Mutating a minibinder against a bacterial DUF333 protein

The target is a bacterial DUF333 domain-containing protein.

Target sequence: MRLILTLLTVGFCLAAPGAQAQSLANPASVNCGQKSGRLQIERRPDGGEYGVCVFVDNYQCEEWALFRGECPVGGLRVTGYVTPAARFCAITGGRYAVVSNSGSTSEQGVCALPGGKACNADAYYTGRCGR

Starting binder: MTYEERKALALREFEALVRRTGGRVTTADLMALIARIRRVYGAALYTESDLWPLFNEYYRRYVARQ

Folding the sequences together gives this model.
Amino acid sequence: MRLILTLLTVGFCLAAPGAQAQSLANPASVNCGQKSGRLQIERRPDGGEYGVCVFVDNYQCEEWALFRGECPVGGLRVTGYVTPAARFCAITGGRYAVVSNSGSTSEQGVCALPGGKACNADAYYTGRCGR
Amino acid sequence: MTYEERKALALREFEALVRRTGGRVTTADLMALIARIRRVYGAALYTESDLWPLFNEYYRRYVARQ
Repeated sequence: MRLILTLLTVGFCLAAPGAQAQSLANPASVNCGQKSGRLQIERRPDGGEYGVCVFVDNYQCEEWALFRGECPVGGLRVTGYVTPAARFCAITGGRYAVVSNSGSTSEQGVCALPGGKACNADAYYTGRCGR
Repeated sequence: MTYEERKALALREFEALVRRTGGRVTTADLMALIARIRRVYGAALYTESDLWPLFNEYYRRYVARQ
């Protein structure tokens, strides 16, 4: 007969209005949804996070490259990028070129970034090189 | 600068922004701060993709402690 009383306090958690989670909407994430993509959060090996806007057929853009127009609306086909570093280069608006070990998990390459700087693709992916 | 040192510097900049706005940070405020961090400390060292979630985590903790 006393079990019913505990249900009454669960509904609203007694959270103070000032304790609500406060976040600024990321405008690149909003843009992803406006362009009919679905956002997925990924992490680089250095611990940095990034958002990937995923479209039909798993076409992808990194969310800020999409926002800036450096990755096309509707995304890029990613199946030809055999390593995470190669895919990261492409979806962030770079041009990827293979240097060695093409097609293997040990493939090495260069990322030509928007604005003209070139990075070793692994260095770019691990936050050691960038535009 | 190590990745952890870069994060610590960004967090100090976030704290300064939150203090100066009285905790009423707008999207435009954060975009401007991130652009400044990138210009002053190097765009290679900082990306919006690294900084935006770092700010939101900081800000959520800040609001929860008020």

All structures and binding effects described here are computed predictions, not measurements.

Q: Does the L45A, P53M variant outperform the starting binder?

A: Yes, by a large predicted margin. In the binder's third helix, P53 only grazes target E49, whereas the longer methionine rests against target I41 and E49. Loop residue 45, previously without steady contact, now brushes target R44 and G127. Either mutation could be responsible, and both enter the incumbent, the best design so far.

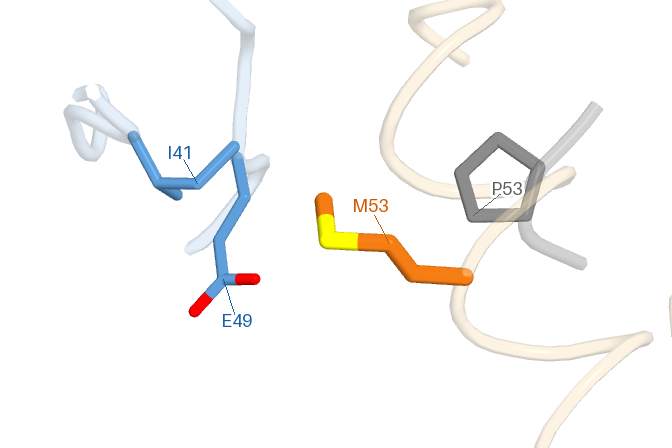
P53M beside target I41 and E49, with the old side chain gray, the new one orange and target residues blue. Dashes in these pictures mark polar contacts in a single prediction; the text counts only contacts that most of the models share.

Q: Does Y3F make the binder stick better?

A: No, predicted binding is far worse. Both rings lie against target G47 and G48 from the first helix, so the contacts do not explain why removing the hydroxyl costs so much.

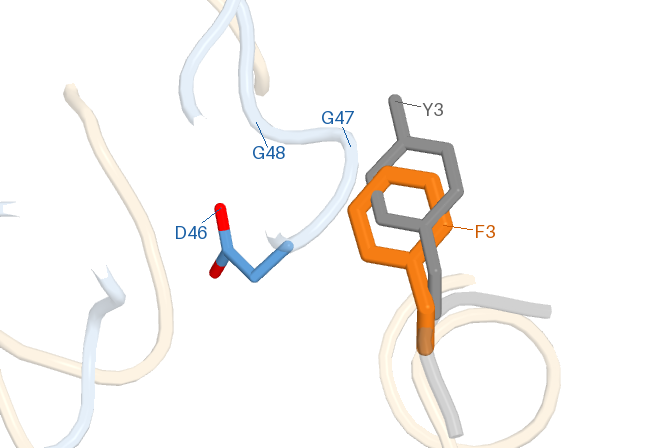
Y3F beside target D46, G47 and G48.

Q: What's T27I likely to do to binding?

A: Likely nothing. Threonine and isoleucine both meet target P27 from the second helix, suggesting that either branched side chain serves. T27 stays.

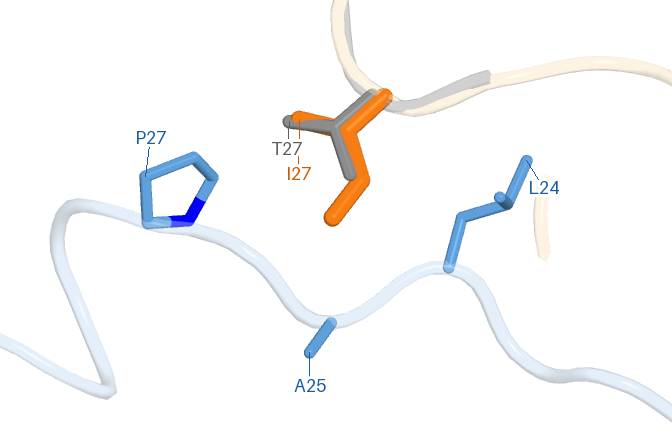
T27I beside target L24, A25 and P27.

Q: Does the R6V, L30R variant outperform the incumbent?

A: No, it is predicted to fall far short. Valine in the first helix loses R6's salt bridge and backbone hydrogen bond to target D46. In the second helix, arginine trades L30's hydrophobic contact with target L24 for a hydrogen bond to the target's S23 backbone. Either change could hurt.

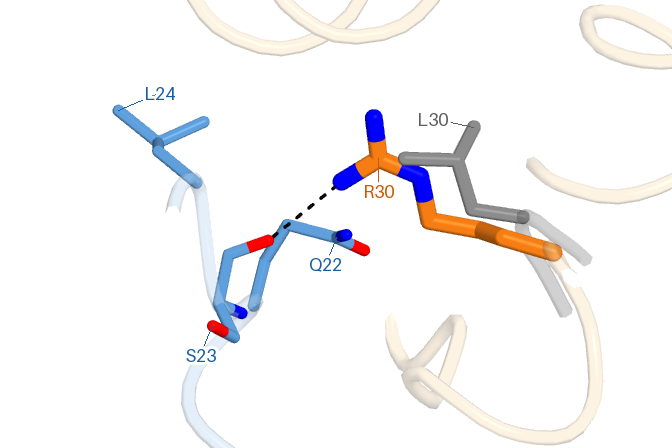
L30R beside target Q22, S23 and L24.

Q: Would D50R help the binder hold on?

A: No, predicted binding stays roughly where it was. This third-helix swap replaces a like-charge pairing with target E49 by a salt bridge, but contact with target G48 goes, as does binder T47's contact with target R44. The changes may cancel, and D50 stays.

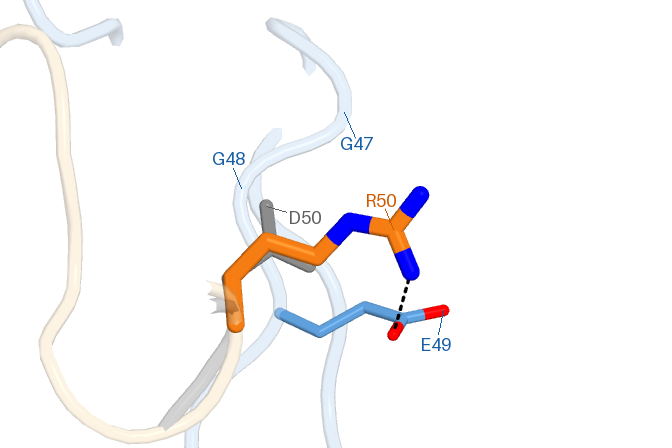
D50R beside target G47, G48 and E49.

Q: What are A44I and N56L likely to do together?

A: Likely diminish binding. Isoleucine in the loop extends alanine's contact with target residues 127–129 to G130, but the backbone hydrogen bond to target R44 disappears. In the third helix, leucine cannot make N56's hydrogen bond to the target's L24 backbone, and binder W52 loses its bond there too. Added hydrophobic bulk seems a poor exchange for these bonds.

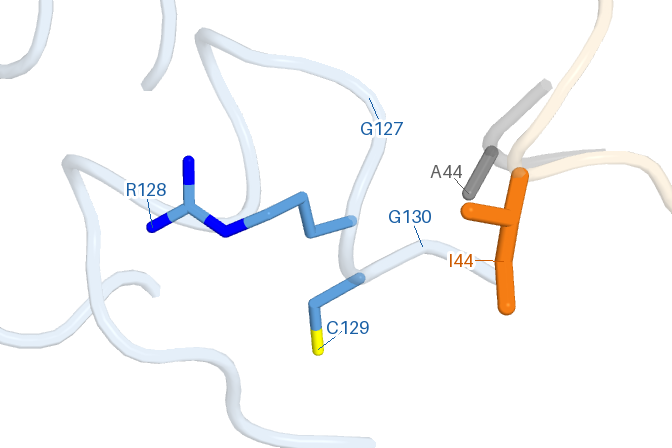
A44I beside target G127, R128, C129 and G130.

Q: Is it fair to say that T47G beats the incumbent?

A: No, predicted performance is on par. Glycine gives up this loop threonine's contact with target R44 and its hydrogen bond to the target's E49 backbone. A new bond from binder S49 to target W64 may compensate. T47 is kept.

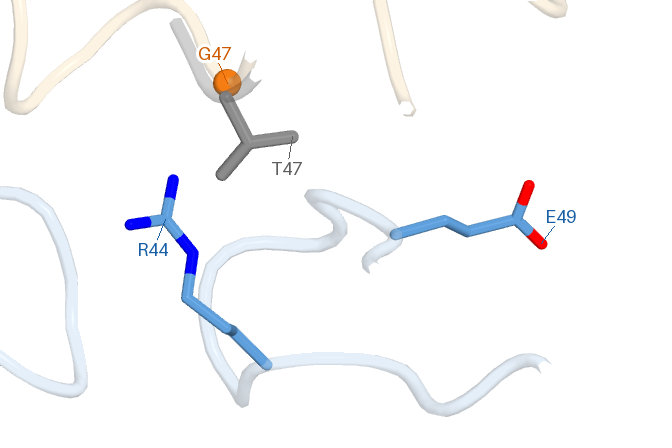
T47G beside target R44 and E49.

Q: Do R6Y and E48P improve the binder's grip?

A: No, they are predicted to weaken it greatly. Tyrosine finds no steady partner where R6 held target D46. Proline, early in the third helix, still touches target W64 but lacks E48's salt bridge to target R68. Lost charge pairing is a plausible cause, though the mutations cannot be separated.

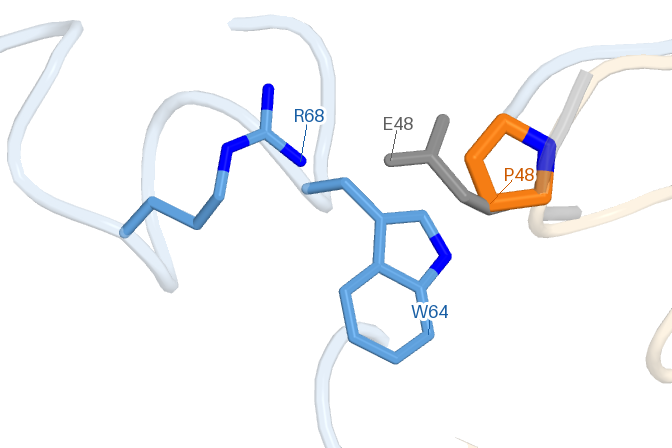
E48P beside target W64 and R68.

Q: What's A44G likely to do?

A: Likely enhance binding. Glycine sheds alanine's contacts with target residues 127–129, keeps the backbone hydrogen bond to target R44, and adds a backbone-to-backbone bond with target C129. Having no side chain may let the loop settle into a better bonding geometry. G44 joins the incumbent.

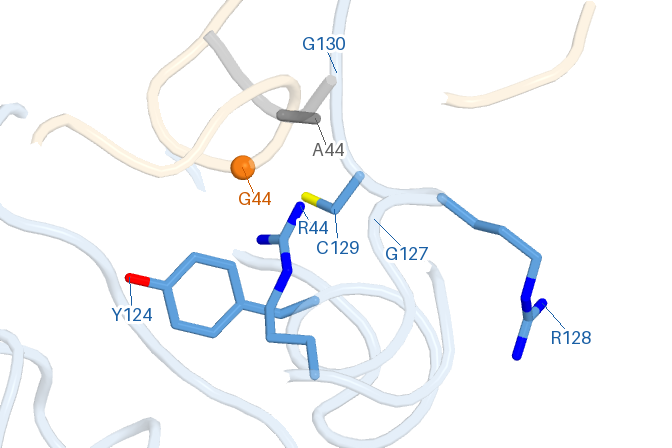
A44G beside target R44, Y124 and G127 through G130.

Q: Does the A28E, R38K variant outperform the incumbent?

A: Yes, it comes out ahead in the prediction. Both sites are in the second helix, and position 28 has no steady target contact before or after. R38 sits near the similarly charged target R68, while lysine only brushes target R131. Binder R6 also regains its hydrogen bond to the target's D46 backbone. Reduced repulsion may help, but neither mutation is tested alone. Both carry forward.

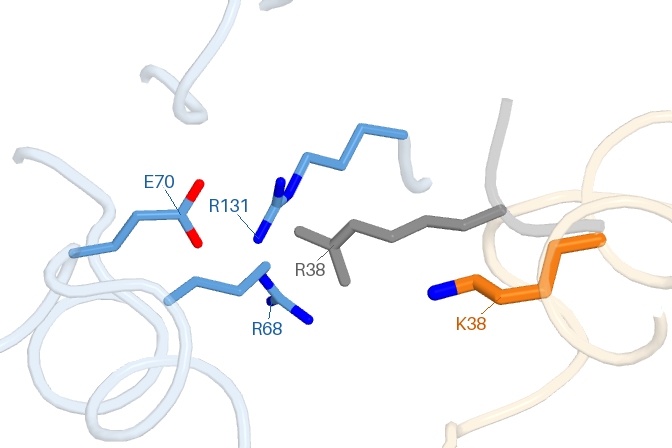
R38K beside target R68, E70 and R131.

Q: Do A43Y and F55H make the binder stick better?

A: No, predicted binding gets worse. Tyrosine in the loop touches target R131, as alanine already does. In the third helix, F55 lies against target L24, which the more polar histidine scarcely reaches. That thinner hydrophobic cover may be the cost, though tyrosine could contribute.

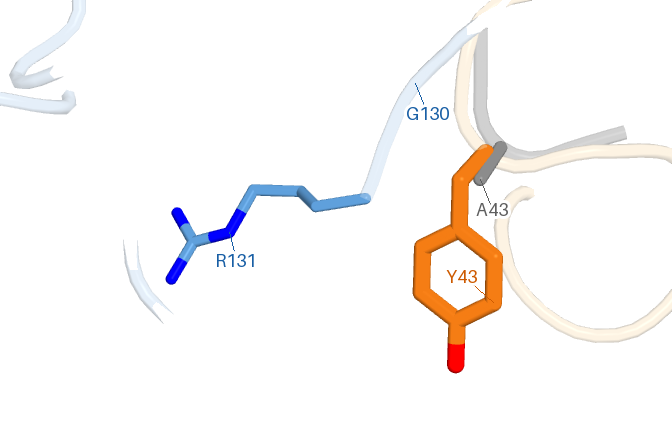
A43Y beside target G130 and R131.

Q: What are Y3S and G44L likely to do?

A: Likely diminish binding sharply. Serine loses the ring's contact with target G47. Leucine only grazes target G127 and lacks glycine's backbone hydrogen bond to target R44, echoing isoleucine at this site. Binder R6 also lets go of target D46, so several losses may add up.

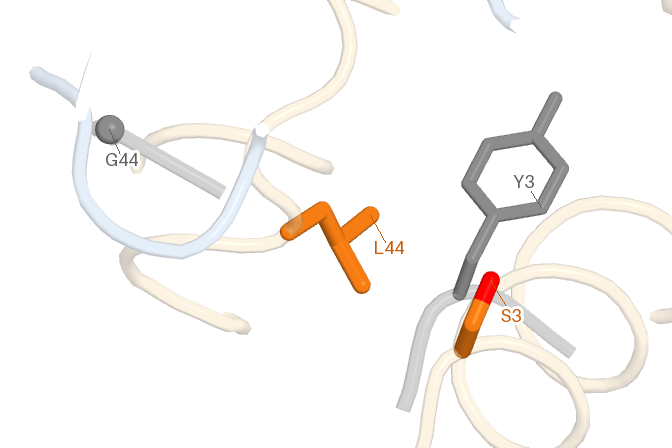
G44L and Y3S, with the old binder laid onto the new pose and no target residue close enough to draw.

Q: Does the T47I, E48M variant surpass the incumbent?

A: No, it is predicted to do much worse. Isoleucine touches target R44, G48 and Y50 but drops the hydrogen bond to the target's E49 backbone. Methionine keeps contact with target W64 but loses the salt bridge to target R68. Since T47G is tolerated, suspicion falls on the missing charge, although isoleucine's bulk may also matter.

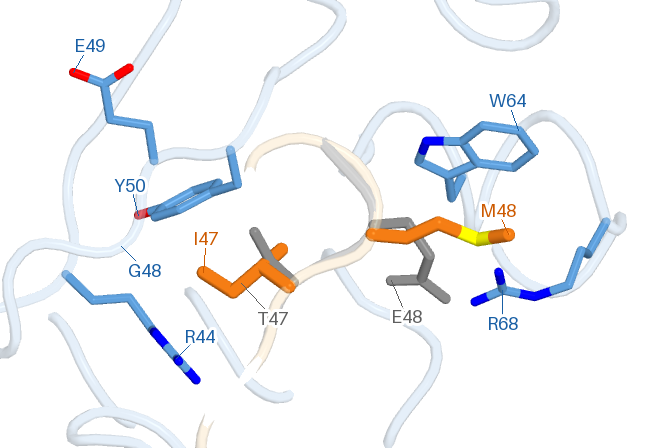
T47I and E48M beside target R44, G48, E49, Y50, W64 and R68.

Q: Would S49A and N56P strengthen binding?

A: No, the prediction is far worse, and the binder's placement is too uncertain to describe new contacts. In the incumbent, S49 hydrogen-bonds to target E63 and the target's G51 backbone, while N56 bonds to the target's L24 backbone. Neither new side chain can do that, and proline may distort the third helix.

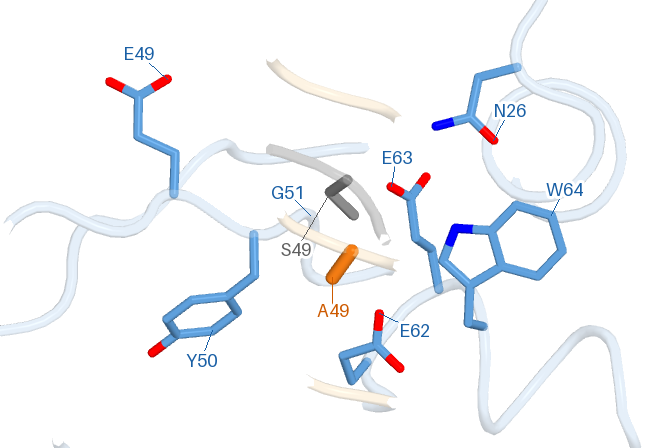
S49A among target N26, E49 through G51, and E62 through W64.

Q: What are E48Q and R60M likely to do?

A: Likely diminish binding. Glutamine still meets target W64, but its link to target R68 is a hydrogen bond rather than a salt bridge. Late in the third helix, methionine touches target S23 where R60 touched target Q22. Position 48 again seems to prefer a negative charge, though each replacement comes with a second mutation.

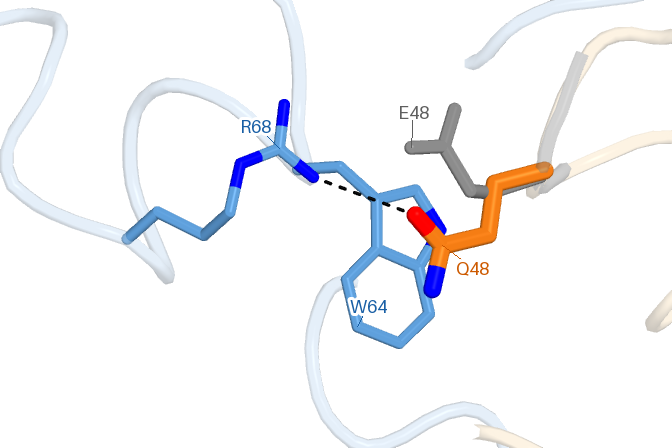
E48Q beside target W64 and R68.

Q: Does the M31L, V63F variant outperform the incumbent?

A: No, the two are predicted to be about level. In the second helix, leucine keeps methionine's contact with target W64 but not with target F67. Near the binder's end, phenylalanine rests against target Q22, which valine only skims. These changes may offset each other, and neither is kept.

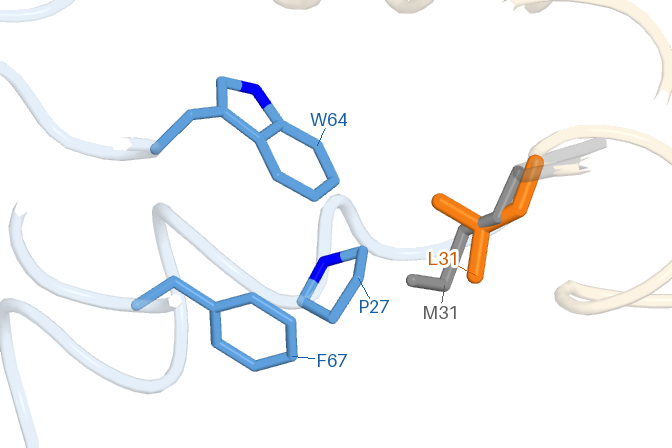
M31L beside target P27, W64 and F67.

The best design overall carries A28E, R38K, A44G, L45A and P53M. It is predicted to bind far better than the start, with a confidently modelled interface.

Final binder: MTYEERKALALREFEALVRRTGGRVTTEDLMALIARIKRVYGAGAYTESDLWMLFNEYYRRYVARQ

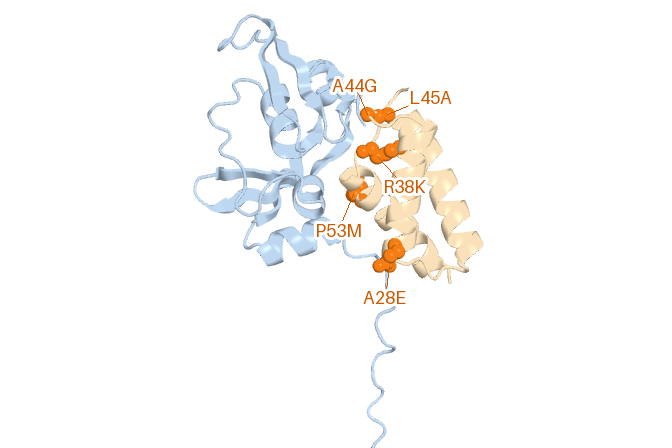
The final complex, with the target pale blue, the binder pale orange and side chains that differ from the start as orange spheres.

The predictions favor a binder that combines hydrophobic cover with well-placed polar groups. Binder W52, untested here, spans target residues 24–27 and W64. Hydrophobic binder residues L30 and F55 cover target L24, M31 meets target W64 and F67, and M53 lies along target E49. Around them, the predictions favor tyrosine at binder position 3, a positive R6 for target D46, a negative E48 for target R68, and the hydrogen-bonding S49 and N56. Small residues at binder positions 44 and 45 appear to suit backbone bonding to the target.

Binder positions 27, 47 and 50 tolerate the single swaps tried. The predictions argue against bulk at binder position 44, new prolines in the third helix, polar replacements facing target L24, and giving up either salt bridge, though much of that evidence comes from paired mutations.